# Shaping a nanobody against a Rhizobium DUF6950 protein

The target is a DUF6950 domain-containing protein from Rhizobium, possibly represented here by just one domain.

Target sequence: MTSLSEYAALPHRWVWGGMGGDDCTTFCARWVEEVTGTNPIGNFIGTYSTREEANAIIALLGGIERMIDDGLARMGISRTDDPQPGDIGLISAPVGFEASGITQKQIPAIRFGPLWLAMSARGPVAKQATHSAAWRIS

The binder is a nanobody of 116 residues, numbered sequentially along the chain rather than by an antibody scheme.

Starting nanobody: QVQLQESGGGLVQPGGSLRLSCAASGDVFRIVIMGWYRQSPGKQRELVATITLGIGTDHVYSVKGRFTISRENAKNAWYLQMNSLKPEDTGVYYCHAWDSSDRDSWGQGTQVTVSS

The site on the target combines helix residues L4, S5 and A8, strand residues F112, L115, L117 and P124 to K127, and loop residues P85, G113, P114 and Q128. All structures here are computed, and every outcome is a prediction from them, not a measurement.

Each trial mutates the working design, the best nanobody so far, and is compared with it.

## Trial 1: Position 98

Changing W to I at position 98, in CDR3, gives far lower predicted affinity. The binder's W98 rests against target P85, F112, G113 and P114, whereas the variant has no reliable placement on the target. A short, branched side chain probably cannot cover the same surface as the broad indole ring.

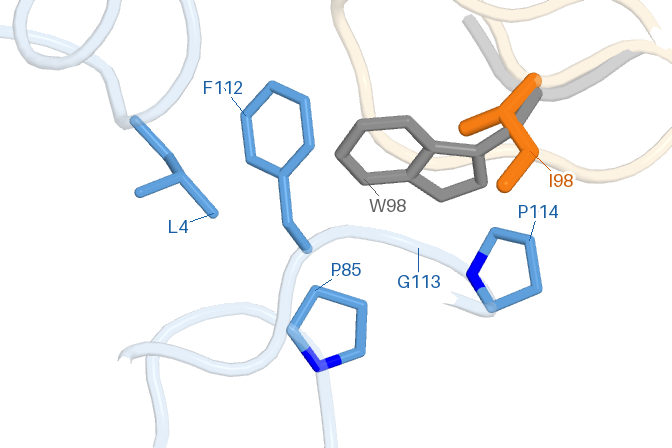
W to I at position 98, overlaid on the earlier pose near target P85 and F112 to P114, with the old side chain gray, the new one orange and target residues blue. Here and below, any dashes link polar atoms that lie close in one sampled model; the description keeps to bonds found in a majority of the models.

## Trial 2: Position 50

Predicted affinity is much lower with T to L at position 50, in CDR2. The original threonine lies against target L115, and with leucine the model cannot settle on a binding arrangement. Although leucine suits a nonpolar neighbor chemically, it may need more room than this spot offers.

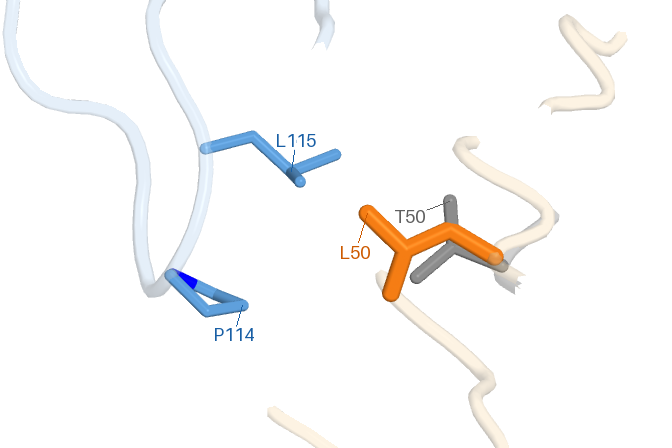
T to L at position 50, overlaid on the earlier pose beside target P114 and L115.

## Trial 3: Position 98

With W to M at position 98, predicted affinity is again far lower. No convincing complex emerges to replace tryptophan's packing around target F112 and P114. Methionine is long and hydrophobic but lacks a flat ring, suggesting that shape matters here.

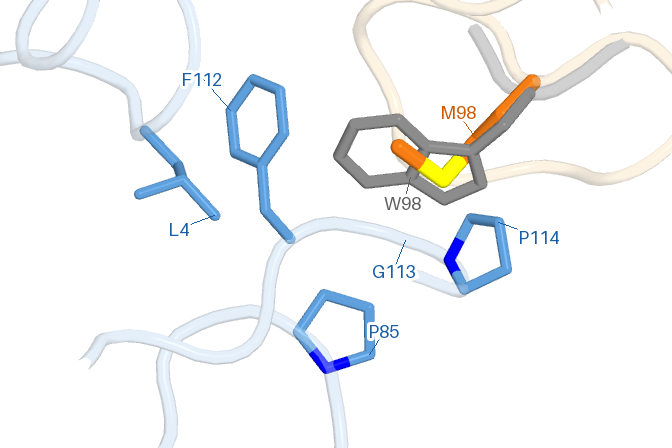
W to M at position 98, overlaid on the earlier pose near target P85, F112, G113 and P114.

## Trial 4: Positions 50 and 100

Pairing T to R at position 50 with S to N at position 100, in CDR3, leaves predicted affinity far lower. Previously T50 met target L115 and S100 only grazed target S5; now the nanobody's placement is uncertain. A long, charged arginine could be awkward beside L115, but this trial alone cannot separate the mutations.

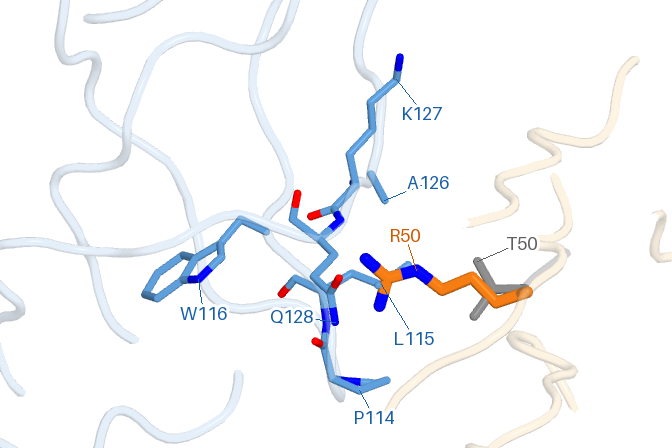
T to R at position 50, overlaid on the earlier pose near target P114 to W116 and A126 to Q128.

## Trial 5: Position 55

The mutation I to W at position 55, in CDR2, results in much lower predicted affinity. Isoleucine nestles against target A8, F112 and P124, while tryptophan yields no dependable complex. The rigid indole may be too bulky to fit among those residues.

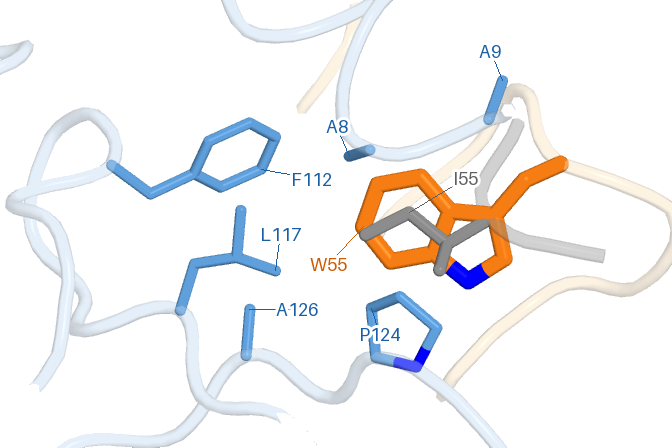
I to W at position 55, with target A8, F112, L117 and P124.

## Trial 6: Position 98

For W to F at position 98, predicted affinity is lower. Phenylalanine retains the packing with target P85, F112 and G113 but loses P114. The binder's V32 also parts from target F112, and its Y61 from target Q128. The loss is milder than with isoleucine or methionine, so an aromatic face seems to help, and tryptophan's larger one to help more.

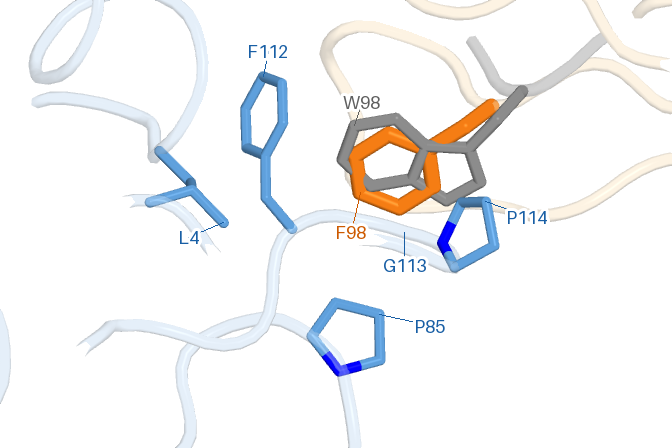
W to F at position 98, with target P85, F112, G113 and P114.

## Trial 7: Position 100

On its own, S to N at position 100 leaves predicted affinity about the same. Both small polar residues merely brush target S5, and the working design keeps its serine. This points to arginine at position 50 as the likely cause of the loss in trial 4.

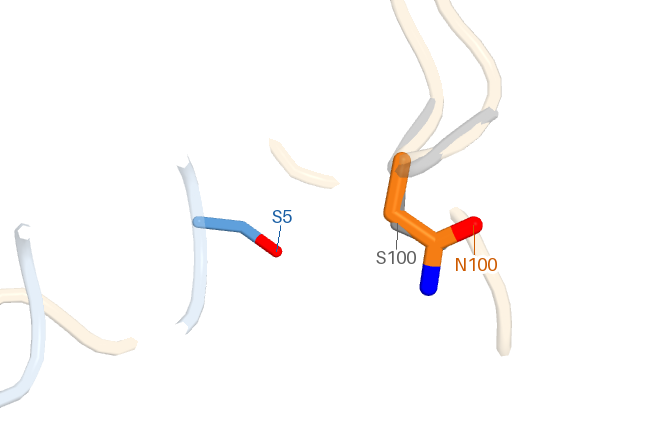
S to N at position 100, beside target S5.

## Trial 8: Position 32

Predicted affinity is far lower after V to T at position 32, in CDR1. Valine sits against target F112, but the threonine variant cannot be placed with confidence. The two are nearly the same shape, so the likely problem is a polar hydroxyl replacing a methyl group beside the aromatic ring.

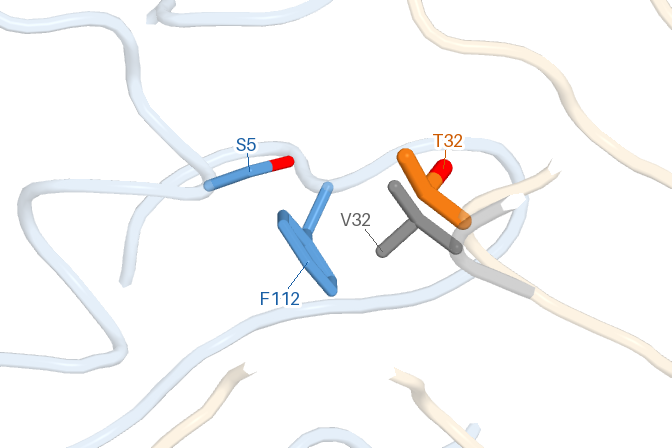
V to T at position 32, with target S5 and F112.

## Trial 9: Position 52

Changing T to V at position 52, in CDR2, gives higher predicted affinity. Threonine only skims target F112, L115 and A126, whereas valine settles against A126. Replacing the hydroxyl with a methyl plausibly suits these nonpolar surroundings, even though the binder's T50 loses target L115 and its Y61 loses target Q128. V52 joins the working design.

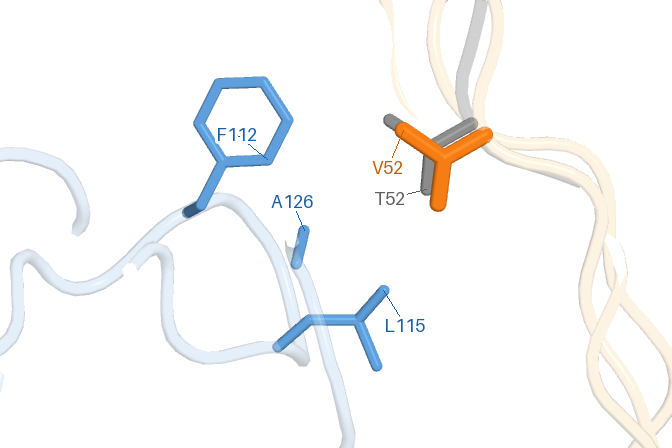
T to V at position 52, with target F112, L115 and A126.

## Trial 10: Position 32

With V to L at position 32, predicted affinity is essentially unchanged. Valine's packing on target F112 gives way to glancing contact with S5 and F112. Meanwhile the binder's I55 trades target F112 and P124 for L117 and V125, and its H59 gains V125. These gains and losses may cancel, and valine stays.

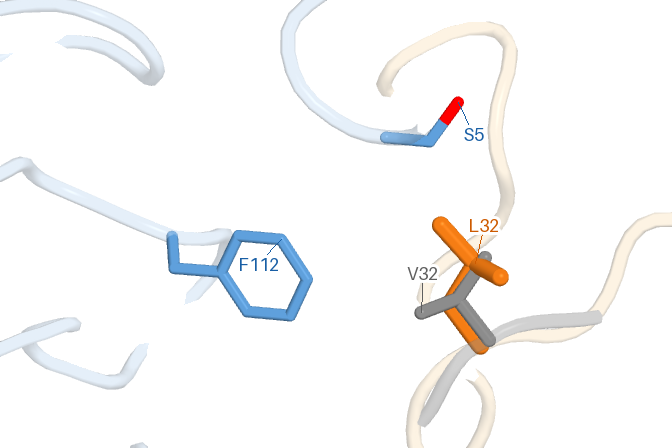
V to L at position 32, beside target S5 and F112.

## Trial 11: Position 98

Substituting W to R at position 98 makes predicted affinity much lower. Arginine keeps only target P85, and the nanobody shifts. Binder L47 and T50 reach target P114, and T50 regains L115, but V32 leaves target F112, I33 leaves L115 and L47 leaves Q128. A flexible, charged side chain seems a poor substitute for the indole on this nonpolar patch.

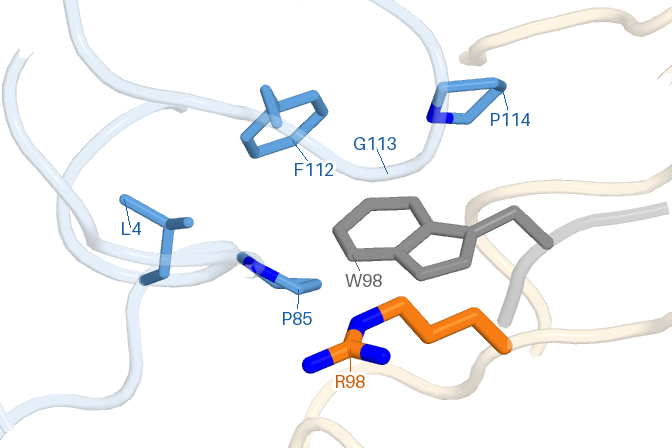
W to R at position 98, with target P85, F112, G113 and P114.

## Trial 12: Position 59

Predicted affinity is lower with H to K at position 59, in CDR2. Histidine lightly touches target P124 and V125, while lysine makes no lasting contact. Losing so faint an interaction does not clearly explain the result.

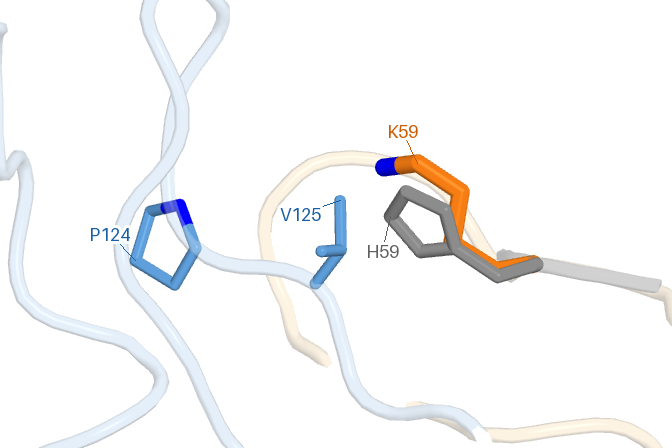
H to K at position 59, near target P124 and V125.

## Trial 13: Position 102

The mutation D to Y at position 102, in CDR3, brings higher predicted affinity. Aspartate contacts target P85, and tyrosine keeps that contact while also reaching target L4. An aromatic ring probably matches proline and leucine better than a short, charged side chain does. Y102 is carried forward alongside V52.

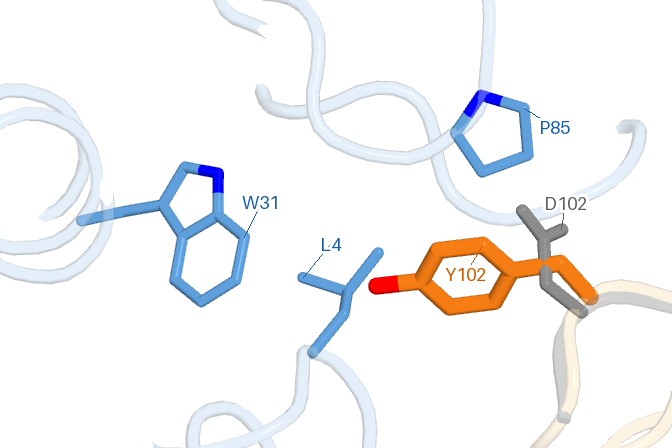
D to Y at position 102, with target L4, W31 and P85.

## Trial 14: Position 32

Tried on the updated working design, V to L at position 32 again leaves predicted affinity about level. Leucine now lies against target S5 in place of valine's contact with F112. Given threonine's result, the position appears more tolerant of extra size than of polarity. Valine is retained.

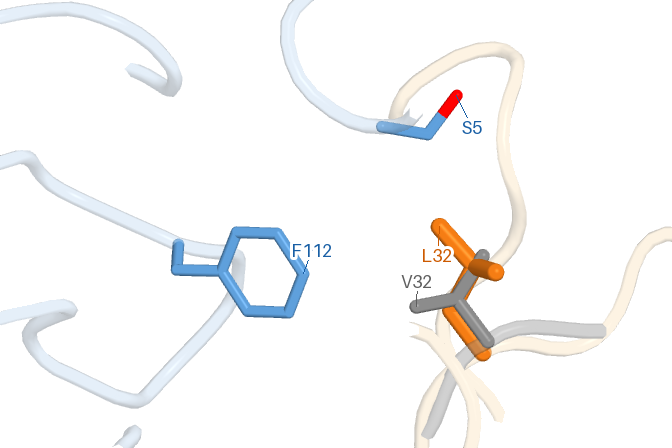
V to L at position 32, with target S5 and F112.

## Trial 15: Positions 98 and 102

Together, W to K at position 98 and Y to W at position 102 give far lower predicted affinity. W98 had covered target P85 and F112 to P114, and Y102 had spanned L4 and P85; the variant has no credible bound arrangement. Earlier replacements of W98 make lysine the natural suspect, but tryptophan at 102 is never tested alone.

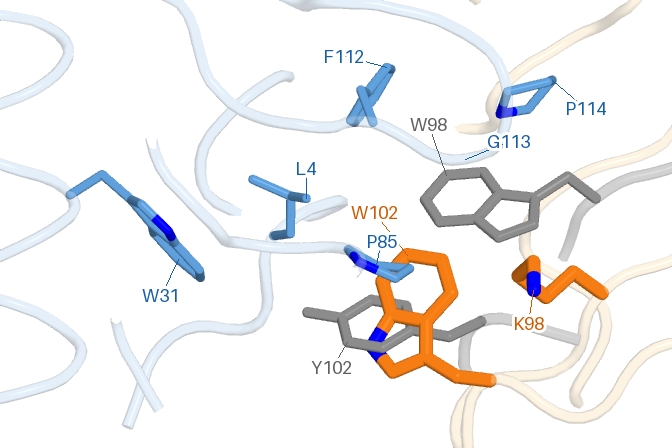
W to K at position 98 and Y to W at position 102, with target L4, P85 and F112 to P114.

## Trial 16: Positions 34 and 53

Predicted affinity is higher when M to L at position 34, in CDR1, accompanies L to P at position 53, in CDR2. Neither position consistently touches the target, before or after. Elsewhere, binder V32 gains target S5, T50 regains L115, V52 moves from A126 to F112, and I55 loses P124. The effect may be indirect, through internal packing or a stiffer loop, and neither mutation can be credited alone. Both are kept.

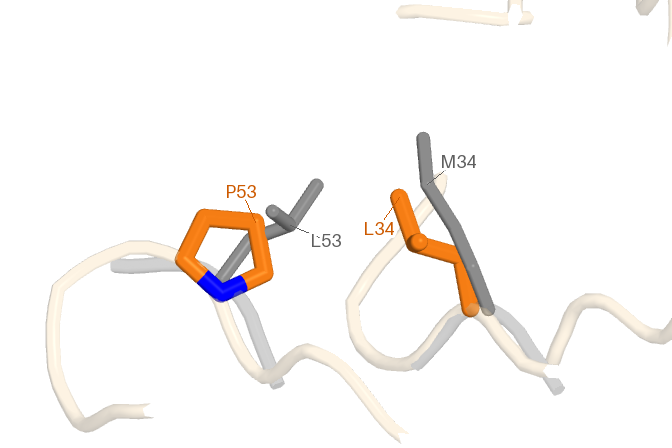
M to L at position 34 and L to P at position 53, with no target residue close enough to be drawn.

## The resulting design

The best design overall comes from trial 16 and carries L34, V52, P53 and Y102. Its predicted affinity is far higher than the starting nanobody's, and its interface is modeled with confidence.

Final nanobody: QVQLQESGGGLVQPGGSLRLSCAASGDVFRIVILGWYRQSPGKQRELVATIVPGIGTDHVYSVKGRFTISRENAKNAWYLQMNSLKPEDTGVYYCHAWDSSYRDSWGQGTQVTVSS

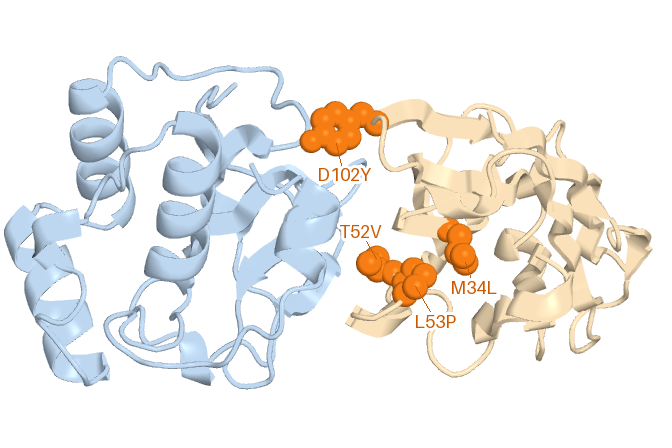
The whole final complex, with the target pale blue, the binder pale orange and side chains that differ from the start as orange spheres.

## What this target wants from a binder

The predictions favor a largely nonpolar interface around target F112, P114 and L115. The binder needs tryptophan at 98, spanning target P85 and F112 to P114, with tyrosine at 102 extending the coverage to L4. Modest aliphatic side chains suit the rest: valine or leucine at 32, valine at 52, and isoleucine at 55, which ends up against target V125. Position 50 does best with the small threonine beside target L115, and the L34 and P53 pair helps without direct contact.

In the final model, binder I33 also packs against target F112, P114 and L115, framework L47 meets target Q128, and D58 forms a salt bridge with target K127, although no trial tests these positions.

The predictions argue against replacing W98, even with phenylalanine, and against added bulk at 50 or 55, a hydroxyl at 32 or 52, and lysine at 59.